The target is an Mth938-like domain-containing protein from unclassified Kangiella.

Target sequence: MNSYDNSKIIINGVSYSEPIAINGEKIITNSAIPAIKDMSIKDLKSLGFSDYEVVLLGTGNTLEFPDWELVEEAQCLGTPLEIMNTGAACRTFAILAGEGRKVLAILQP

Starting nanobody (VHH), numbered sequentially along the chain: EVQLVESGGGLVQAGESLRLSCAASGSLSGFRLAGWYRQPPGKQREGVAAIMRFGYRMYAESVKGRFAISKANAKNTVYLQMNSLRPEDTAVYYCKVIMGKTKYWGQGTQVTVSS

The two are predicted to dock like this:
Amino acid sequence: MNSYDNSKIIINGVSYSEPIAINGEKIITNSAIPAIKDMSIKDLKSLGFSDYEVVLLGTGNTLEFPDWELVEEAQCLGTPLEIMNTGAACRTFAILAGEGRKVLAILQP
Amino acid sequence: EVQLVESGGGLVQAGESLRLSCAASGSLSGFRLAGWYRQPPGKQREGVAAIMRFGYRMYAESVKGRFAISKANAKNTVYLQMNSLRPEDTAVYYCKVIMGKTKYWGQGTQVTVSS
């Protein structure tokens, strides 16, 4: 069960207070995920952006937003990027992954 | 293959409101981003407001709290509600939609705000 509560991301009973990425199989742990305002197209590509049907970016509950140009550039990479708060991202991920779709969720606490 | 036609522009007084419409010639199901951009006189085109397929909305700082973007799914139409207009909002406003990897632009509609 994946959830978001009190700025913590909970994946299979384990709590994370730092940004993480998940797909339908595992937590991706071999890359540092920057804060939302510092995220670049290179960061998205390093997470295998193009390998998925959709990529979800959970923004936490902060006022920081992705750069306008990042959002536009990402839409043209061949995989749609969708942005929402982290709780919504966890719920949307569960639905899409449960349907067997190849989804990546990049989650900010 | 998608044609975008803007309407709703015109001349208004500062403080008044306008609603811009962008009608698409075909279905916008599968859009990745729909938005409004503007080109003020003598300046480069800049982003104003955009909406993504799952409902995320973003706004230029200069219009935040005054402008609202929406989309009518059944009508394949994107709207920009512009409240509390200022002379510096004067520009040609363009609709943009991203479908797949392709960007589509309208021809623009003039908005002029007089003091």

All structures and binding outcomes described here were computed, and none was measured.

Round 1 changed the binder's Phe54 to Leu in CDR2 and Lys96 to Asn in CDR3, and predicted binding was weaker. Leu54 kept the backbone hydrogen bond and packing with target Glu82 but lost the ring's contact with target Met84. The shorter, neutral Asn96 had nothing to replace the lysine's salt bridge to target Glu72. Either loss could explain the result, and the starting design remained the template, the best design so far and the basis for the next round.

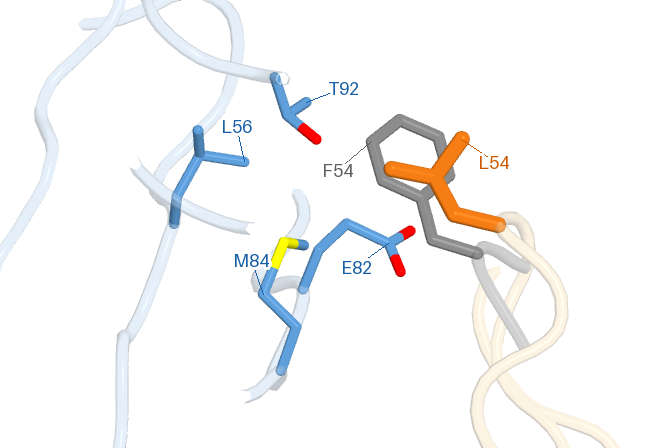
Phe54 to Leu, with the old side chain in gray, the new one in orange, and target Leu56, Glu82, Met84 and Thr92 in blue. In every panel, a dashed line is a polar contact in that particular model; the text counts only contacts that most of the models share.

Round 2 paired Phe54 to Tyr with Ile98 to Glu in CDR3. The predicted effect was strongly negative, and the variant could not be placed reliably on the target. Ile98 had rested against target Gln75 and Cys76, where a carboxylate may have been costly to bury, though the added hydroxyl at position 54 could also have contributed.

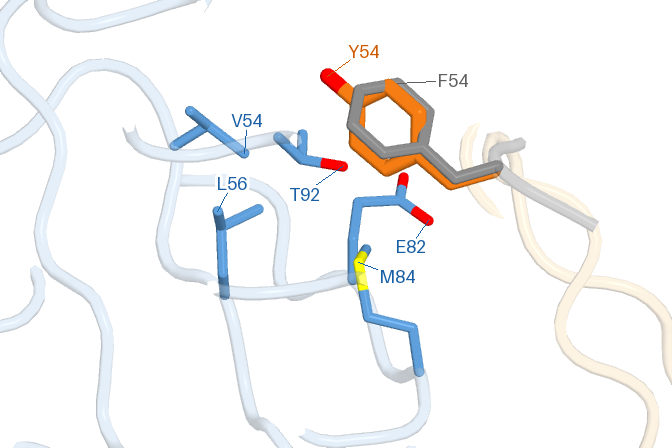
Phe54 to Tyr, overlaid on the template's pose near target Leu56, Glu82 and Met84.

In round 3, Arg32 to Ile in CDR1 and Met52 to Tyr in CDR2 were computed to be highly unfavorable. Arg32 had hydrogen-bonded to the backbone of target Gln75 and Gly78, which an isoleucine side chain cannot do. The flexible Met52 had fitted against target Val71 and Ile83, perhaps with too little room for a ring. No dependable complex emerged to check either explanation.

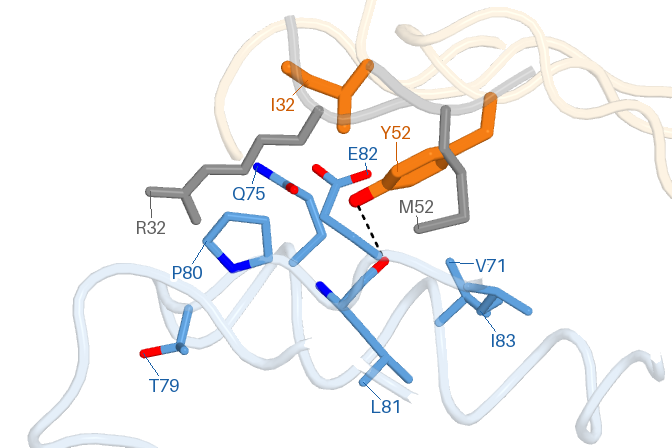
Arg32 to Ile and Met52 to Tyr, with target Val71, Gln75, Pro80 and Ile83.

Round 4 combined Met52 to Tyr with Ile98 to Leu, and predicted binding was greatly reduced. The nanobody sat differently, with Tyr52 against target Trp68 and Val71 and hydrogen-bonded to the backbone of target Pro66. Leu98 only grazed target Asp67, having left the isoleucine's partners, Gln75 and Cys76. The new hydrogen bond thus belonged to a displaced interface and did not simply add to the old one.

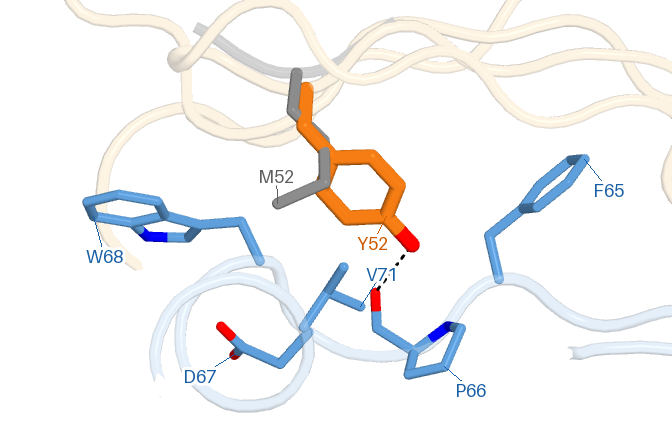
Met52 to Tyr near target Pro66, Trp68 and Val71, with the old binder overlaid on the new pose.

With Arg53 to Leu and Phe54 to Leu, both in CDR2, the round 5 variant was expected to be a weaker binder. Arg53 had only brushed target Glu82, whereas Leu53 bonded to it through the backbone and met target Pro80. However, position 54 again lost target Met84, and binder Arg32 lost its hydrogen bond to target Gln75. Binder Tyr56 traded target Ile83 for Met84 and a hydrogen bond to Thr92, which apparently did not compensate.

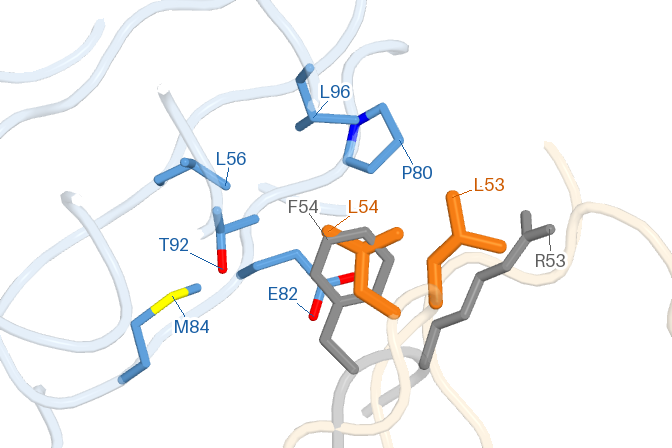
Arg53 to Leu and Phe54 to Leu, beside target Pro80, Glu82 and Met84.

Round 6 introduced Met58 to Ile and Tyr59 to Ile in CDR2, and predicted binding was much weaker. Ile58 retained the methionine's contacts with target Trp68 and Val71 and added Phe65, while Ile59 gave up only a marginal contact with target Trp68. These contacts do not explain so large a drop.

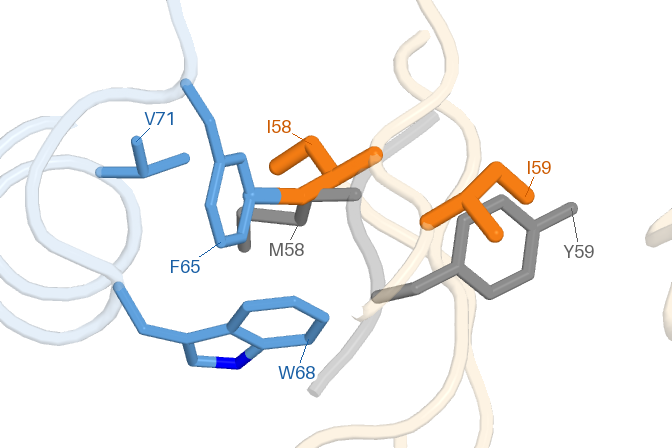
Met58 to Ile and Tyr59 to Ile, with target Phe65, Trp68 and Val71.

Phe54 to Arg and Ile98 to Val, in round 7, had a strongly negative predicted effect. The first put a charge where an aromatic ring had met target Glu82 and Met84, and the second shortened the side chain lying against target Gln75 and Cys76. Both may have cost nonpolar packing, but the variant's position was too uncertain to tell.

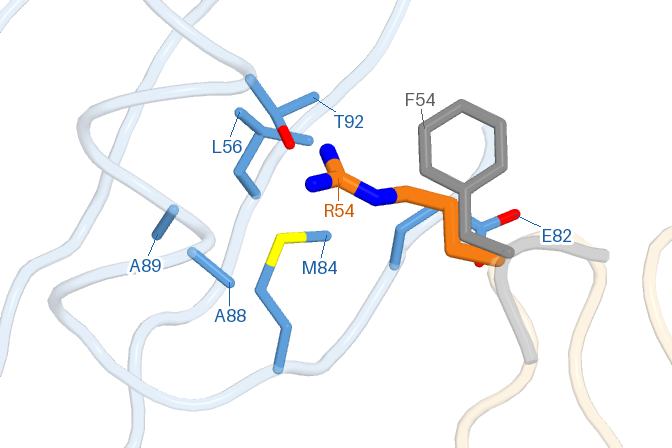
Phe54 to Arg, overlaid on the template's pose near target Glu82, Met84 and Thr92.

Round 8 made the mutations Phe54 to Leu and Tyr59 to Pro, and predicted binding was reduced. Pro59 reached target Phe65, but Leu54 again lacked the contact with target Met84. As in rounds 1 and 5, binder Met52 lost target Val71 and binder Tyr56 moved from target Ile83 to Met84. The same pattern with three different partner mutations suggested that Leu54 was behind it.

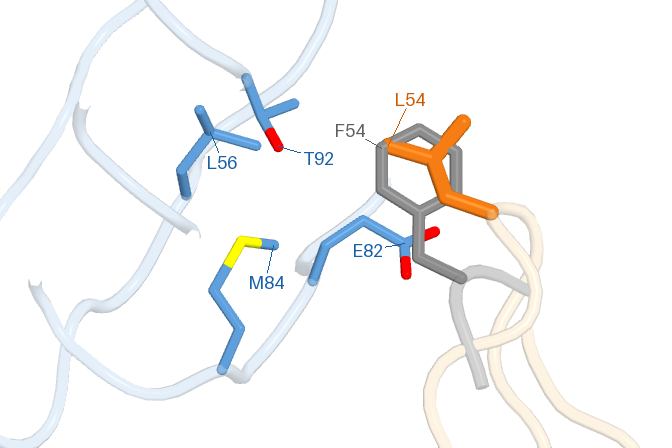
Phe54 to Leu, among target Leu56, Glu82, Met84 and Thr92.

Round 9 brought together Phe54 to Tyr and Lys96 to Asn, a pairing computed to be very unfavorable. It removed the charge that had paired with target Glu72 and added a hydroxyl to the ring beside target Met84. No trustworthy binding mode was found. Since Asn96 had still allowed one in round 1, the missing salt bridge was probably not the whole cause.

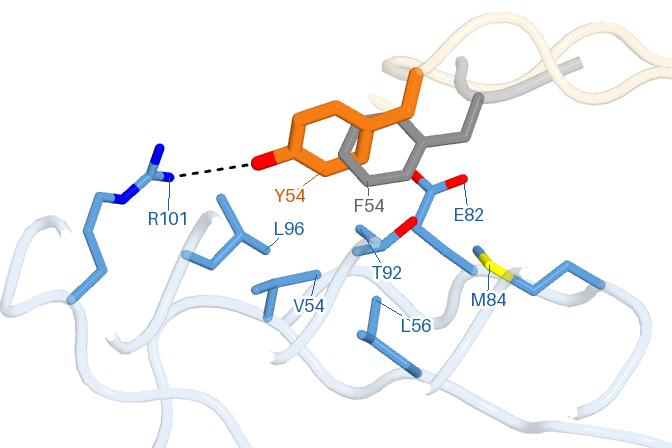
Phe54 to Tyr, with target Leu56, Glu82, Met84, Thr92 and Leu96.

In round 10, Leu33 to Val in CDR1 and Ile98 to Ser left predicted binding far weaker. Both original side chains had touched target Gln75, and Ile98 had also covered target Cys76. Smaller replacements plausibly left this part of the target helix poorly covered, although the new contacts could not be established.

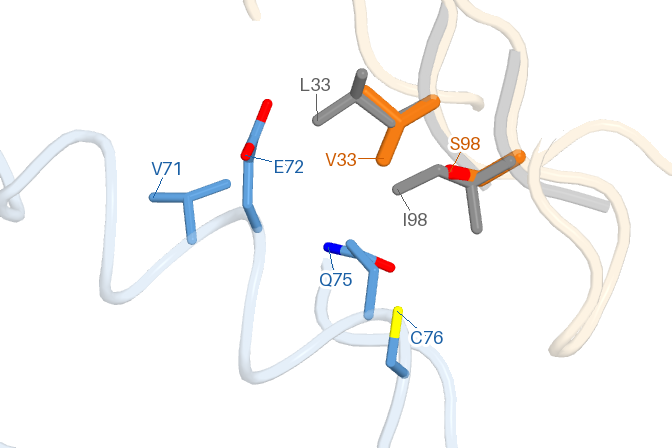
Leu33 to Val and Ile98 to Ser, overlaid on the template's pose near target Gln75 and Cys76.

Round 11 changed Arg53 to Tyr and Met58 to Tyr, and the predicted effect was negative. Position 53 stayed at the fringe of target Glu82. Tyr58 left target Trp68 and Val71 for Leu63, Phe65 and Ile83, forming a hydrogen bond to the Ile83 backbone. Binder Met52 and Tyr56 both lost that same target residue, so the larger ring may have gained its contacts at its neighbors' expense.

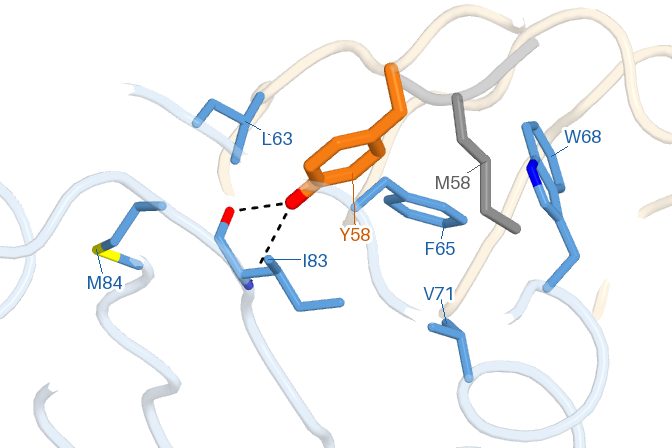
Met58 to Tyr, with target Leu63, Phe65, Trp68, Val71 and Ile83.

The round 12 variant, carrying Tyr59 to Leu and Ile98 to Lys, was expected to be a much weaker binder. Its placement was unresolved. Tyr59 had made little contact, which pointed tentatively to the charge introduced beside target Gln75 and Cys76. Still, Tyr59 had also been replaced in rounds 6 and 8, and a role in supporting the nanobody's own structure could not be excluded.

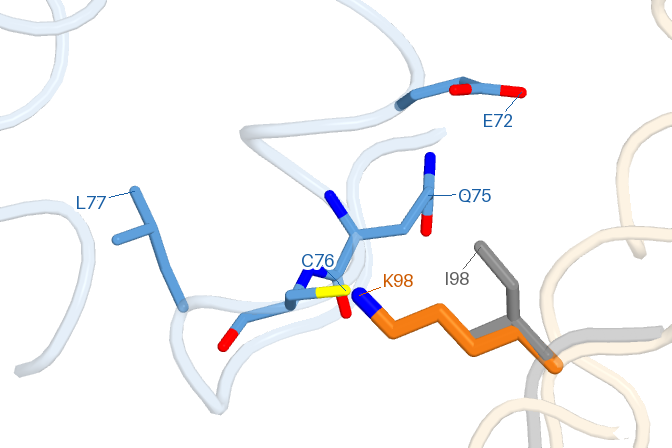
Ile98 to Lys, overlaid on the template's pose near target Glu72, Gln75 and Cys76.

Round 13 joined Phe54 to Tyr with Lys101 to Val in CDR3, and predicted binding was weaker. Tyr54 still lay against target Glu82 but lost the backbone hydrogen bond to it, along with the contact to target Met84. Val101 touched target Cys76 in place of Gly78. One reading is that the extra hydroxyl shifted CDR2, although the two mutations were not separated.

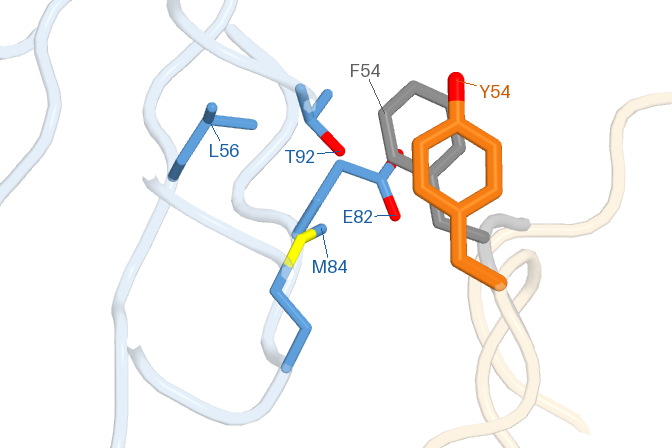
Phe54 to Tyr, beside target Leu56, Glu82, Met84 and Thr92.

For Arg32 to Thr and Ile98 to Leu, in round 14, the predicted effect was heavily negative. No reliable arrangement of the two proteins was obtained. Threonine was probably too short to reproduce the arginine's hydrogen bonds to target Gln75 and Gly78. Leucine preserved the size and nonpolar character of Ile98 but moved its branch point, which may have mattered against target Gln75 and Cys76.

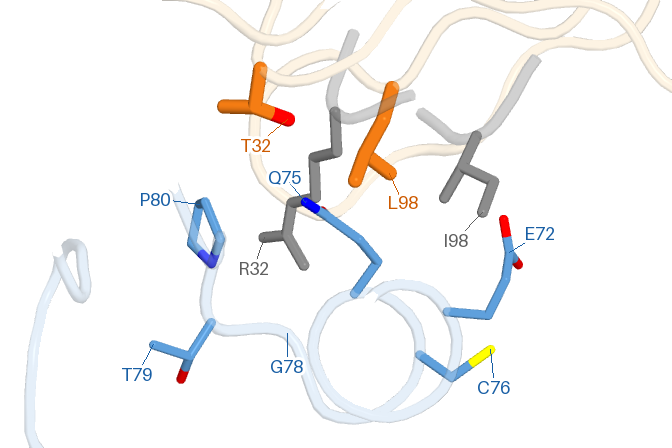
Arg32 to Thr and Ile98 to Leu, with target Gln75, Cys76, Gly78 and Pro80.

Round 15 tested Met52 to Ala with Phe54 to Leu, and predicted binding was sharply reduced. The nanobody had no well-defined position on the target. Earlier Leu54 variants had kept one and suffered less, so the additional damage probably came from Ala52, which was too small to fill the methionine's place against target Val71 and Ile83.

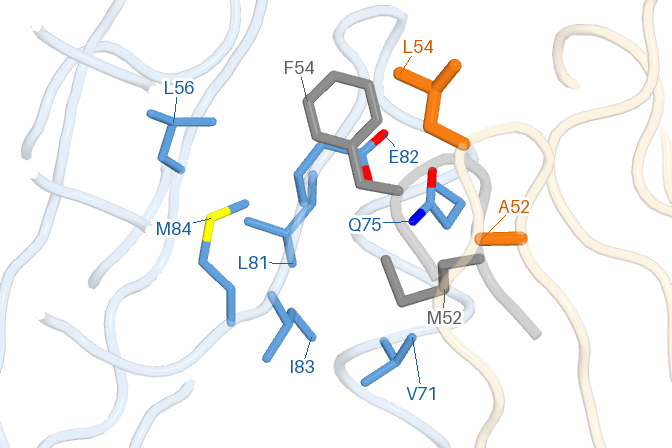
Met52 to Ala and Phe54 to Leu, with target Val71, Glu82, Ile83 and Met84.

Round 16 changed Arg57 to Ala in CDR2 and Lys101 to Arg, and predicted binding was stronger. Arg101 kept the lysine's contact with target Gly78 and added hydrogen bonds to the backbone of target Cys76 and Leu77. A guanidinium group suits such a site because it can donate to several carbonyls exposed at the end of a helix. Arg57 had made no lasting contact, and Ala57 only skimmed target Leu63 and Phe65.

The surrounding loop also adjusted: binder Met52 exchanged target Val71 for Phe65, binder Phe54 gained target Thr92, and binder Tyr56 gained target Met84. The benefit could have come from the new hydrogen bonds, from closer seating of CDR2, or from both. The two mutations were carried forward in the new template.

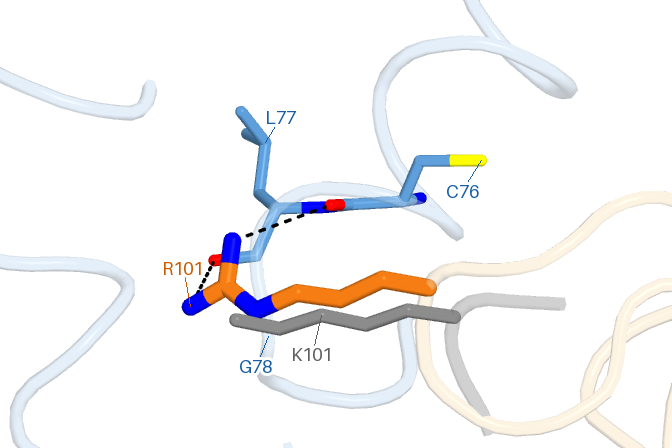
Lys101 to Arg, with target Cys76, Leu77 and Gly78.

In round 17, Met52 to Leu and Arg53 to Leu improved predicted binding over that template. Leu52 touched target Phe65, Glu82 and Ile83 just as the methionine had, and position 53 kept the backbone hydrogen bond it now made to target Glu82. Binder Phe54 gained target Leu56, while binder Arg32 lost its contacts with target Gly78. Leucine may have filled the space at position 52 with less flexibility than methionine, but the largely unchanged contacts gave no clear explanation. Both mutations joined the template.

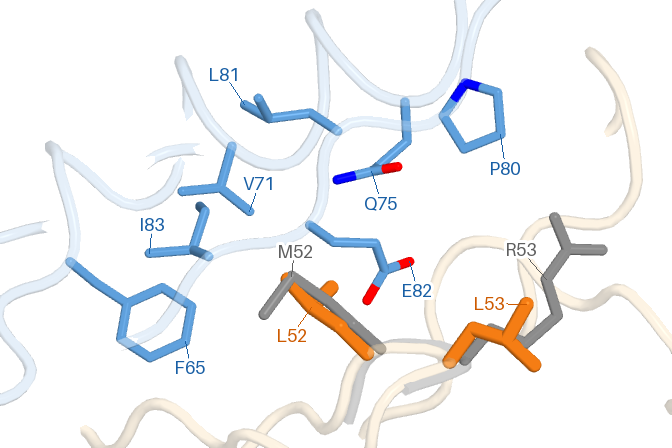
Met52 to Leu and Arg53 to Leu, with target Phe65, Pro80, Glu82 and Ile83.

Round 18 applied Phe54 to Leu and Tyr56 to Phe in CDR2, which were computed to be strongly unfavorable. Phe54 had by then spanned target Leu56, Glu82, Thr92 and Leu96, of which Leu54 retained only Glu82. Phe56 held target Met84 but lost the tyrosine's contacts with target Leu63 and Ile83, and binder Leu52 lost target Phe65. Trimming both aromatic side chains appeared to loosen much of the loop's nonpolar packing.

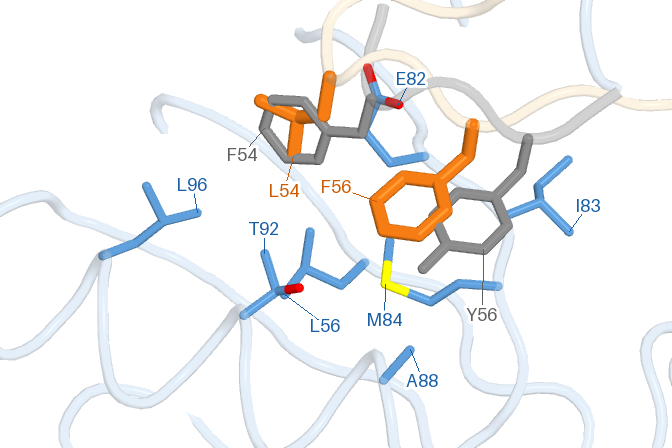
Phe54 to Leu and Tyr56 to Phe, with target Leu56, Glu82, Ile83, Met84, Thr92 and Leu96.

Round 19 combined Ala50 to Trp in CDR2 with Ile98 to Asp, and predicted binding was far weaker. Ala50 had sat against target Trp68, where an indole probably lacked room, and aspartate put a charge in place of the packing against target Gln75 and Cys76. With no credible model of the new complex, neither cause could be singled out.

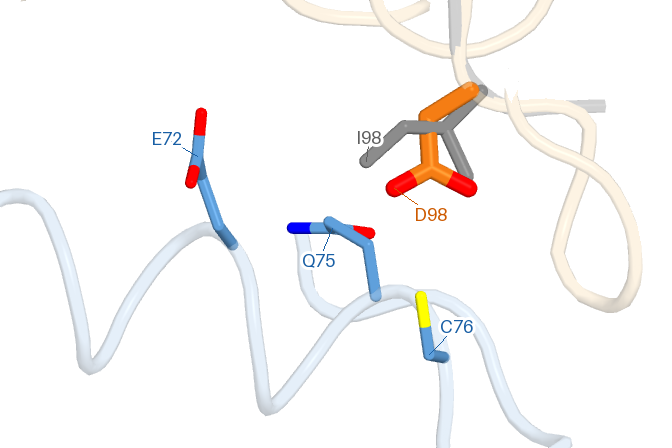
Ile98 to Asp, overlaid on the template's pose near target Glu72, Gln75 and Cys76.

The best design overall was the template from round 17, carrying Met52 to Leu, Arg53 to Leu, Arg57 to Ala and Lys101 to Arg. It was expected to be a much stronger binder than the starting nanobody, and its interface was modelled with confidence.

Final sequence: EVQLVESGGGLVQAGESLRLSCAASGSLSGFRLAGWYRQPPGKQREGVAAILLFGYAMYAESVKGRFAISKANAKNTVYLQMNSLRPEDTAVYYCKVIMGRTKYWGQGTQVTVSS

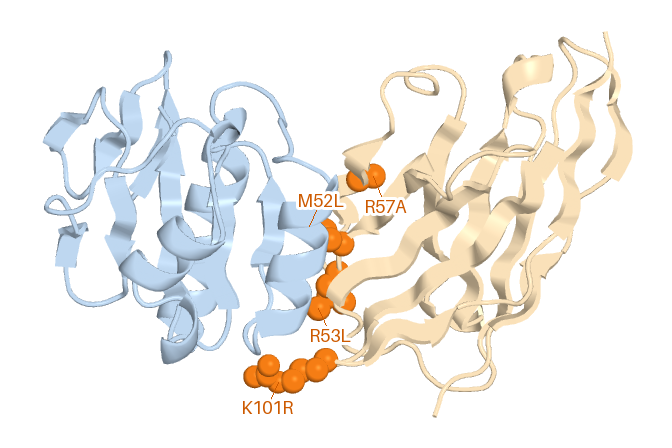
The whole final complex, with the target in pale blue, the binder in pale orange and the side chains that differ from the start as orange spheres.

The predictions favored a binder that laid nonpolar CDR2 side chains over the target strand from Glu82 to Met84 and its surroundings, with backbone hydrogen bonds from binder positions 53 and 54 to target Glu82. The preferred set was a medium-sized nonpolar residue at 52, phenylalanine at 54, tyrosine at 56 and methionine at 58, accompanied by Leu53 and Ala57. Along the target helix, binder Ala50 and framework Tyr37 met target Trp68, binder Tyr37 and Lys96 supplied a hydrogen bond and a salt bridge to target Glu72, and binder Leu33 and Ile98 provided aliphatic packing around target Gln75. At the end of that helix, arginines at binder positions 32 and 101 offered long hydrogen-bond donors to the target backbone.

Because mutations always came in pairs, the preferences at single positions remain inferences. The most consistent warnings concerned binder Ile98, where every replacement came with a large predicted loss, and Phe54, where no variant with leucine, tyrosine or arginine matched its template. The predictions also disfavored designs with alanine or tyrosine at 52, a bulky residue at 50, shorter neutral residues at 32 or 96, or replacements at 58 and 59, even when some of these added contacts.